The target is a phage protein with this sequence: MNPNELMDKLDMCIAALTKGNIQLKTLGLKKAESERVYRIALAKKIFSLKMDKVQVSLIRDLSRGDQEISRLRLERDIANNDYYVCKSSMENIKVEIEILRSKLVWLRNELGIS

The starting design is a 77-residue minibinder: MSLKELEKRLRQLKLRYQIITRQHFLYFILSASGEGSGSMSPEEIANVLSSLQDEKEEVRKAMLRVEEEISEAKRRQ

This is the structural model for those sequences.
Amino acid sequence: MNPNELMDKLDMCIAALTKGNIQLKTLGLKKAESERVYRIALAKKIFSLKMDKVQVSLIRDLSRGDQEISRLRLERDIANNDYYVCKSSMENIKVEIEILRSKLVWLRNELGIS
Amino acid sequence: MSLKELEKRLRQLKLRYQIITRQHFLYFILSASGEGSGSMSPEEIANVLSSLQDEKEEVRKAMLRVEEEISEAKRRQ
């Protein structure tokens, strides 16, 4: 791979990180909101079960198994997945940038010596 | 369909969703140049992104339907 090709790949990776950082912020906000919605709904369900005099030992199972709570938990899991896939992919781009930088240093030294 | 089979199907859908999400991100970063990449034009990249987004939404809907079926099965027990 020649130096111009390495520089082009590096530029693409830097652009991808910039775009990915914006996406990561958006997904982080969606993740936080989905967690908040789930936690509020779960707390309301637990309070409702307590008001209905449900046996304390059953409250955890009944609240966690509630259809709406289960749906919100899945929504939170989906938002978490979107966030961590983006974050993991950006870490991979950072590793590729370091590899490309190392290749450029090697080529600069090779050309400077020969 | 048994509760065990429904839970297995949900796990399989979650894995498919993760794969599609990774593919979508790969094309998302290819679009960063604005000029296309390799053999793909910007229009071709945008079409793939749109198709992957549609598939993500279909799998998301399927996960929600299976979750509802799991909840119904648990109420019958």

The site is largely helical. One part carries target residues A15, K19 and Q23, and another runs from Q67 to I93, mixing hydrophobic side chains (L74, I78, V85) with acidic ones (E75, D77, D82). The binder meets it with two helices.

All structures and binding effects here are computer predictions, with no laboratory measurement behind them. Each round makes substitutions in the parent, the best design so far.

## Round 1: F28H and E67R

Binder F28 rests against target K19 and Q23, and binder E67 against target S70 and L74. Do F28H and E67R preserve, improve or reduce predicted binding?

They reduce it sharply, and the parent stays. The variant has no reliable placement on the target, so there are no contacts to explain the loss or assign blame.

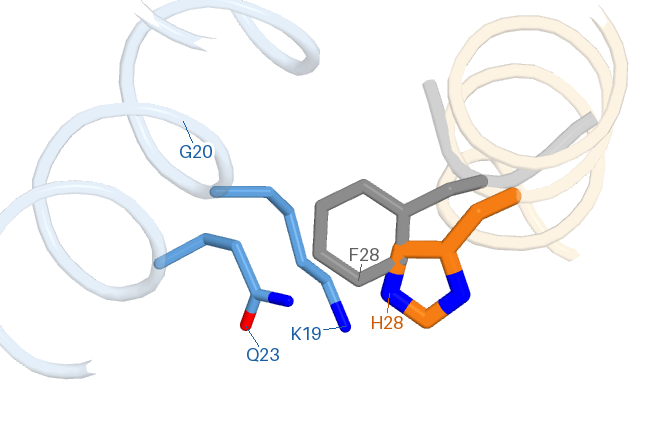
F28H beside target K19, G20 and Q23, with the old side chain gray, the new one orange and target residues blue. Throughout, dashed lines are the polar contacts of just the one model drawn; a bond that most other predictions lack is treated as absent in the text.

## Round 2: K14R and E67I

Binder K14 grazes target L74 and D77, while E67 lies against target S70 and L74. What is the verdict on K14R with E67I: tighter, looser or the same?

Looser, by prediction, so neither is kept. R14 forms a salt bridge with target D77 and I67 keeps the old neighbors, but binder Y17 stops packing against target D82. That loss may outweigh the gains.

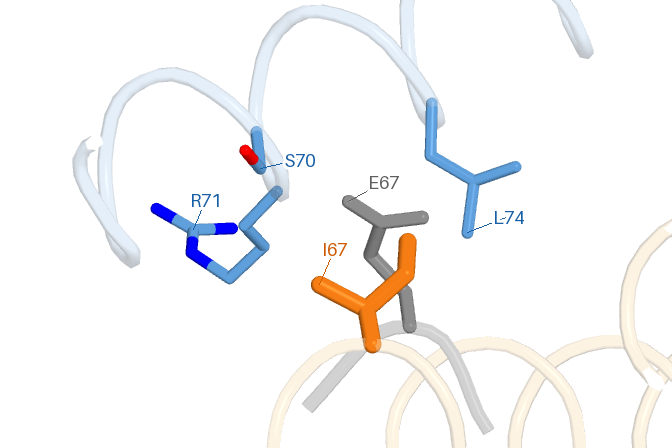
E67I with target S70, R71 and L74.

## Round 3: K56E

Binder K56, on the second helix, only brushes target D82. Is it fair to say that K56E outperforms the parent?

No, it is predicted to bind far worse and is dropped. No dependable pose emerges. A likely reason is that the substitution puts a negative charge beside an acidic stretch of the target, and repulsion needs no close contact.

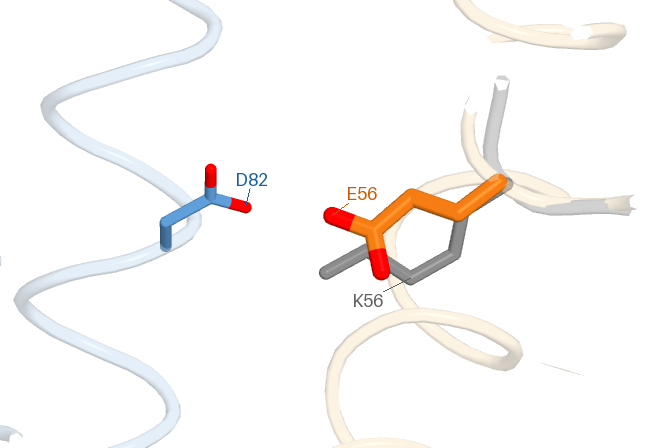
K56E near target D82, with the variant overlaid on the parent's pose.

## Round 4: F28V

The ring of binder F28 spans target K19 and Q23. Is binding preserved, improved or reduced after F28V?

Predicted binding is reduced, so F28 stays. Valine still meets K19 but loses Q23. Both side chains are hydrophobic, which suggests that the ring's size and reach matter here.

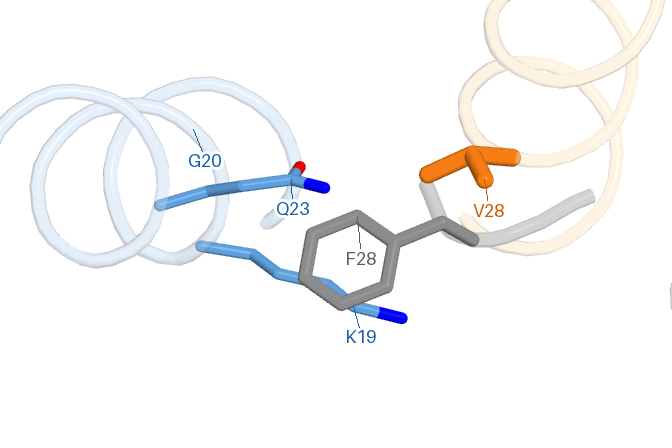
F28V with target K19, G20 and Q23.

## Round 5: Y17F and T21V

Binder Y17 nestles against target I78, N81 and D82 and hydrogen bonds to D82, while binder T21 touches target V85. Do Y17F and T21V make binding tighter, looser or the same?

Much looser, the prediction says, and both are discarded. The variant finds no convincing pose. Each substitution removes a hydroxyl, and losing the bond to D82 is a plausible cause, though the pair cannot be separated.

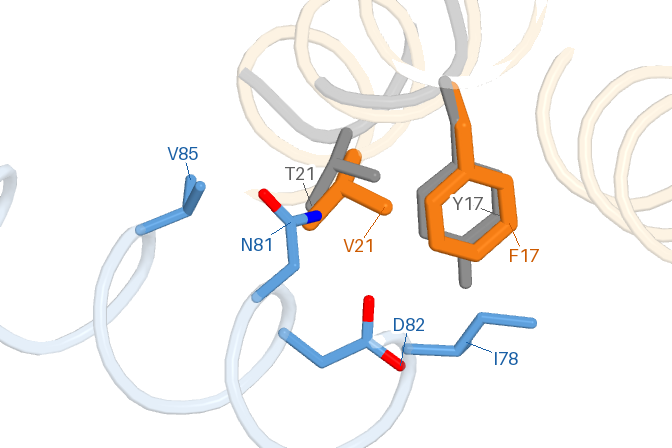
Y17F and T21V overlaid on the parent's pose, with target I78, N81, D82 and V85.

## Round 6: T21S and E67V

Binder T21 sits against target V85, and E67 against target S70 and L74. Does a variant with T21S and E67V outperform the parent?

Yes, it is predicted to bind better and becomes the parent. Both positions keep their neighbors, S21 adds a hydrogen bond to target N81, and binder M63 now reaches L74. Valine may suit that leucine better than a charged glutamate does. Still, the similar E67I was part of a losing pair, so hydrophobicity alone is an incomplete explanation.

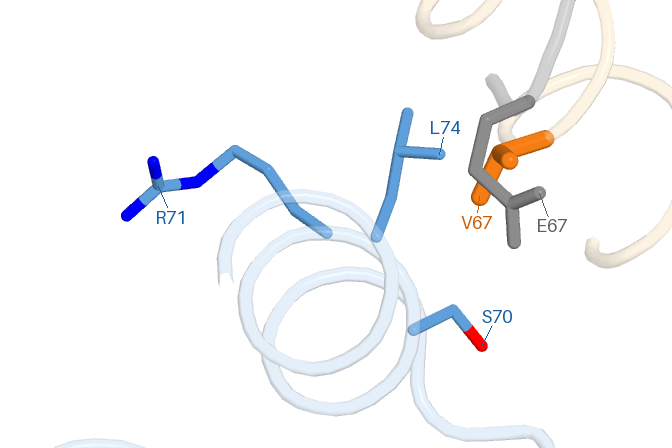
E67V with target S70, R71 and L74.

## Round 7: K14R and E68S

In this parent, binder K14 has a salt bridge to target D77, and binder E68 skims target Q67. Is binding preserved, improved or reduced by K14R and E68S?

Modelled binding improves, and both carry forward. R14 keeps the salt bridge and also packs against D77, while the short S68 hydrogen bonds to Q67. Since K14R also appeared in round 2's loss, the gain may come from S68 or depend on the surrounding residues.

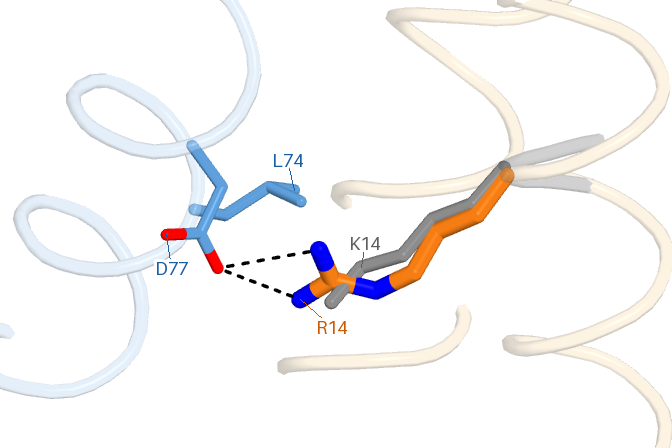
K14R with target L74 and D77.

## Round 8: F28N and S31L

Binder F28 covers target K19 and Q23, and binder S31 hydrogen bonds to K19. What is the call on F28N with S31L: tighter, looser or the same?

Far looser in the prediction, so the parent stands. Neither new residue holds a lasting contact, and binder A32 loses target A15. Removing both the ring and the hydroxyl seems to release this end of the first helix, despite gains elsewhere.

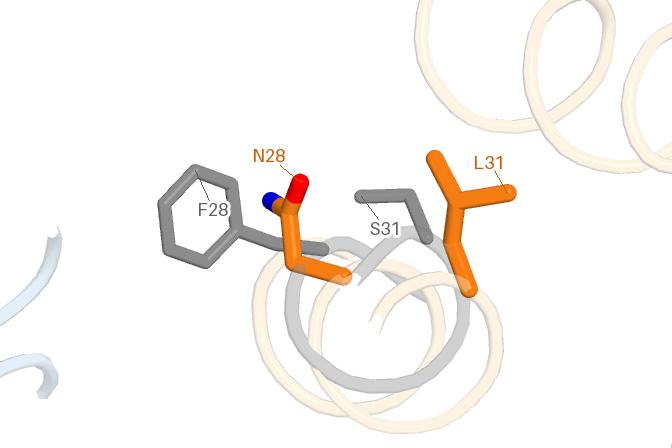
F28N and S31L with the parent overlaid on the new pose, where no target residue is near enough to draw.

## Round 9: Q18H

Binder Q18 makes only glancing contact with target N81. Would it be accurate to say that Q18H beats the parent?

It would: predicted binding improves, and H18 is kept. Histidine hydrogen bonds to N81, and binder K56 gains a salt bridge to target D82. The rigid ring may present its bonding nitrogen more steadily than flexible glutamine presents its amide.

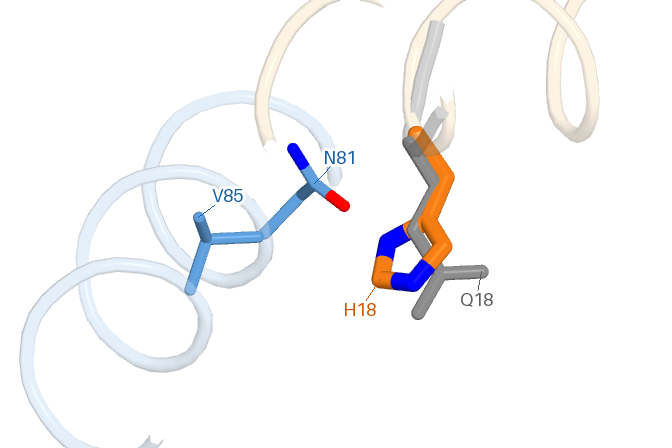
Q18H with target N81 and V85.

## Round 10: Y17L and R75K

Binder Y17 engages target I78, N81 and D82, whereas binder R75 now has no stable partner. Do Y17L and R75K preserve, improve or reduce binding?

Computed binding falls steeply, and both are rejected. L17 retains only I78, giving up N81 and the hydrogen bond to D82, while K75 just grazes target Q67. Together with round 5, this points to tyrosine's hydroxyl-tipped ring, although neither round changes it alone.

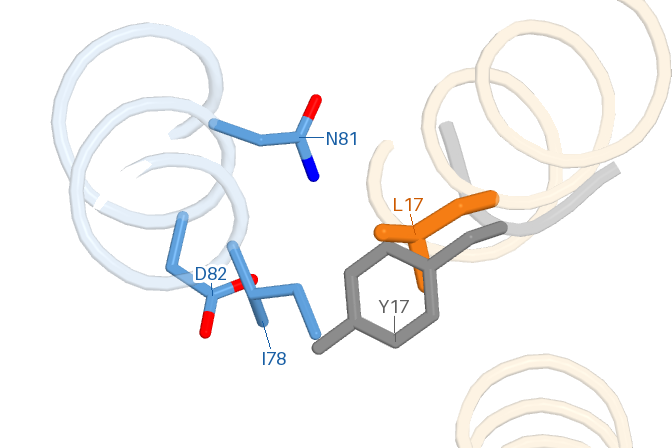
Y17L with target I78, N81 and D82.

## Round 11: F28V and S68R

Binder F28 leans on target K19 and Q23, and binder S68 hydrogen bonds with target Q67. Is binding tighter, looser or the same with F28V and S68R?

It is predicted to be looser, and the parent is unchanged. Valine again misses Q23, R68 trades hydrogen bonding for simple packing against Q67, and binder K56 loses its salt bridge. F28V was a setback alone, so arginine's share is unclear.

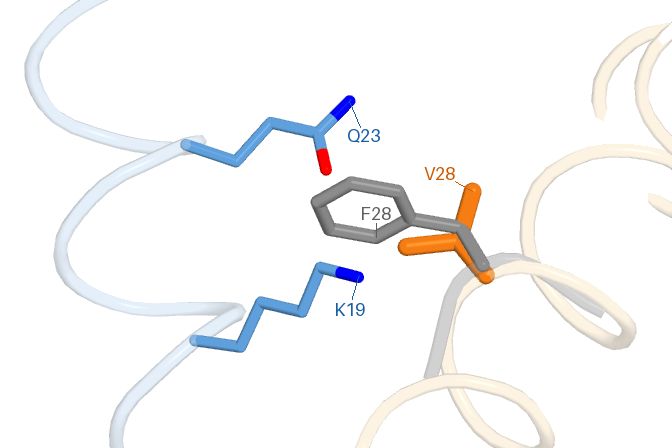
F28V with target K19 and Q23.

## Round 12: F25H and R60N

Binder F25 lies on target C86 and S89. Binder R60 forms a salt bridge with target E75 and rests against I78. Does the F25H and R60N variant outperform the parent?

No, its predicted binding is far weaker, and it is set aside. The binder adopts a different pose, with H25 against target I14 and N60 lacking a steady partner. Giving up hydrophobic packing and a charge pair together probably undermines the original arrangement.

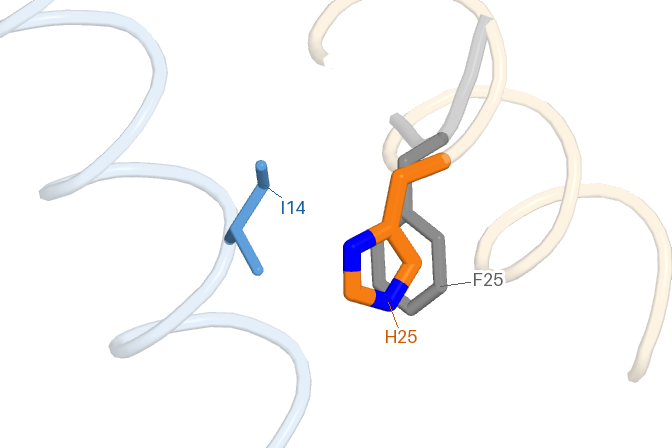
F25H with target I14, the parent overlaid on the new pose.

## Round 13: R22Q and A32G

Binder R22 contacts target V85, and binder A32 tucks against target A15 and K19. Is binding preserved, improved or reduced following R22Q and A32G?

It is roughly preserved in the prediction, so the parent stays. Q22 still meets V85, suggesting that this contact needs no charge. G32 hardly reaches K19, but a new backbone hydrogen bond between binder F28 and K19 may offset the missing methyl group.

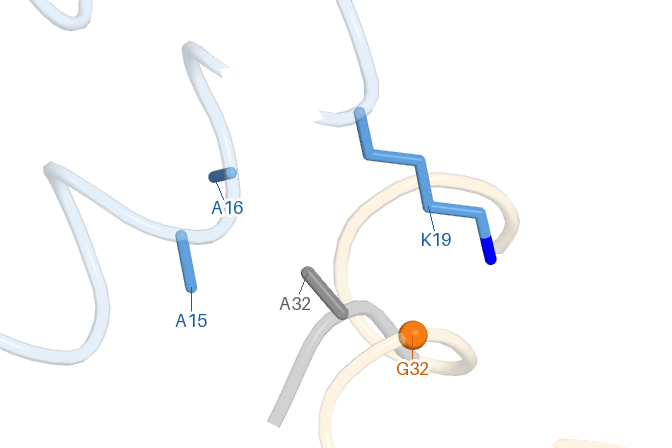
A32G with target A15, A16 and K19.

## Round 14: F25T, I29L, A32G and S71V

On the binder's first helix, F25 meets target C86 and S89, I29 meets I93, and A32 meets A15 and K19. On the second, S71 touches target Q67 and hydrogen bonds to S70 and the G65 backbone. What is the verdict on F25T, I29L, A32G and S71V together: tighter, looser or the same?

Tighter, as modelled, and all four enter the parent. T25 packs against target V85 and C86, L29 keeps I93, and V71 keeps Q67 without serine's hydrogen bonds. G32 again comes with the backbone bond between F28 and target K19, while binder K56 loses its salt bridge. Smaller residues at 25 and 32 may let the helix settle closer, but no single substitution can claim the gain.

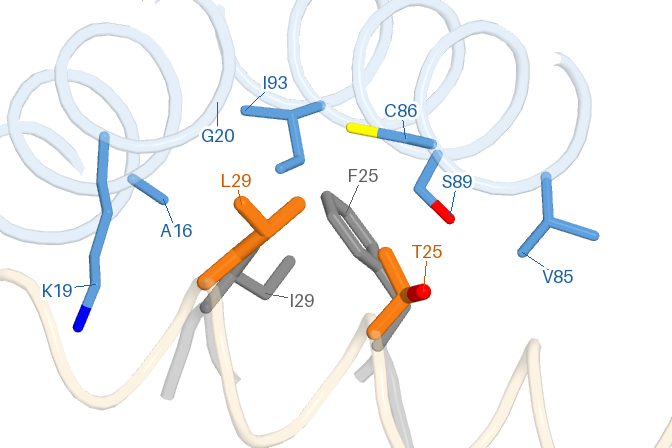
F25T and I29L with target A16, K19, G20, V85, C86, S89 and I93.

## Round 15: L64T and S68Q

Binder L64 presses on target R71 and L74, and binder S68 hydrogen bonds with target Q67. Is it true that L64T with S68Q outperforms the parent?

No, predicted binding is on par, and neither is adopted. T64 only skims L74, and Q68 retains just the backbone hydrogen bond to Q67. A new bond from binder E72 to Q67 may compensate.

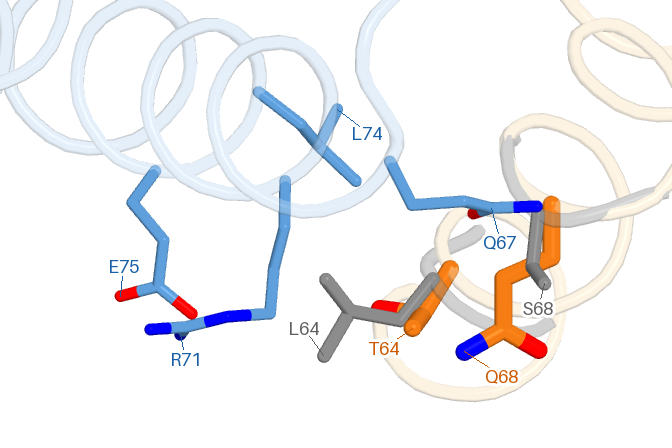
L64T and S68Q with target Q67, R71, L74 and E75.

## Round 16: Q23R and A46E

The binder's own Q23 and A46 make no consistent contact with the target. Do Q23R and A46E preserve, improve or reduce binding?

Predicted binding is about the same, and the parent is retained. Neither new side chain engages the target, which likely explains why the added charges matter little.

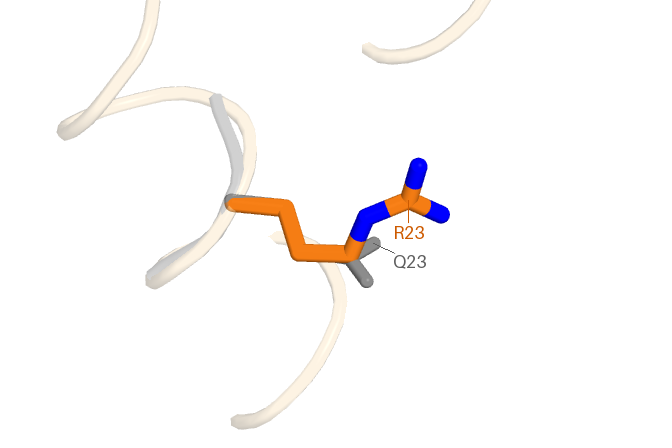
Binder Q23R, with no target residue close enough to draw.

## What this target wants

The best design comes from round 14 and is predicted to bind far better than the start. It carries K14R, Q18H, T21S, F25T, I29L, A32G, E67V, E68S and S71V.

Its sequence is: MSLKELEKRLRQLRLRYHIISRQHTLYFLLSGSGEGSGSMSPEEIANVLSSLQDEKEEVRKAMLRVVSEIVEAKRRQ

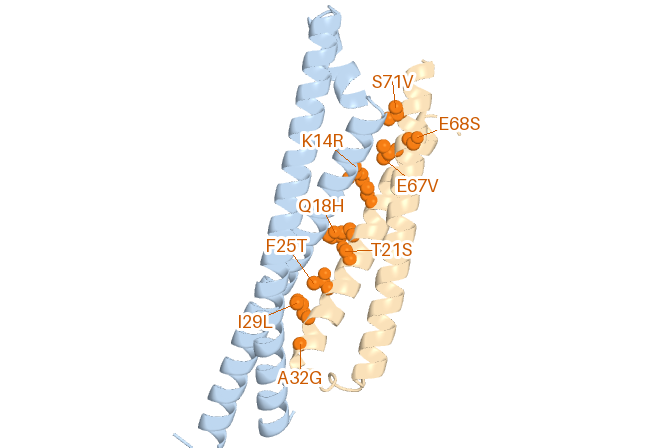
The final complex, with the target pale blue, the binder pale orange and side chains that differ from the start as orange spheres.

On the binder's first helix, the predictions favor polar partners for the target's polar middle: arginine at 14 for D77, tyrosine at 17 for D82 and its neighbors, and histidine at 18 and serine at 21 for N81. Further along, they favor phenylalanine at 28 across target K19 and Q23, a hydroxyl at 31 for K19, and an aliphatic residue at 29 for I93. Small residues fit at 25 and 32, at least in combination.

On the second helix, the favored design pairs R60 with target E75, gathers hydrophobic M63, L64 and V67 around target L74, and meets target Q67 with a hydrogen-bonding S68 and a compact V71.

The predictions argue most directly against shrinking binder F28 or placing an acid at 56, near target D82. Replacing binder Y17, S31 or R60 also looks risky, though that evidence comes only from paired substitutions.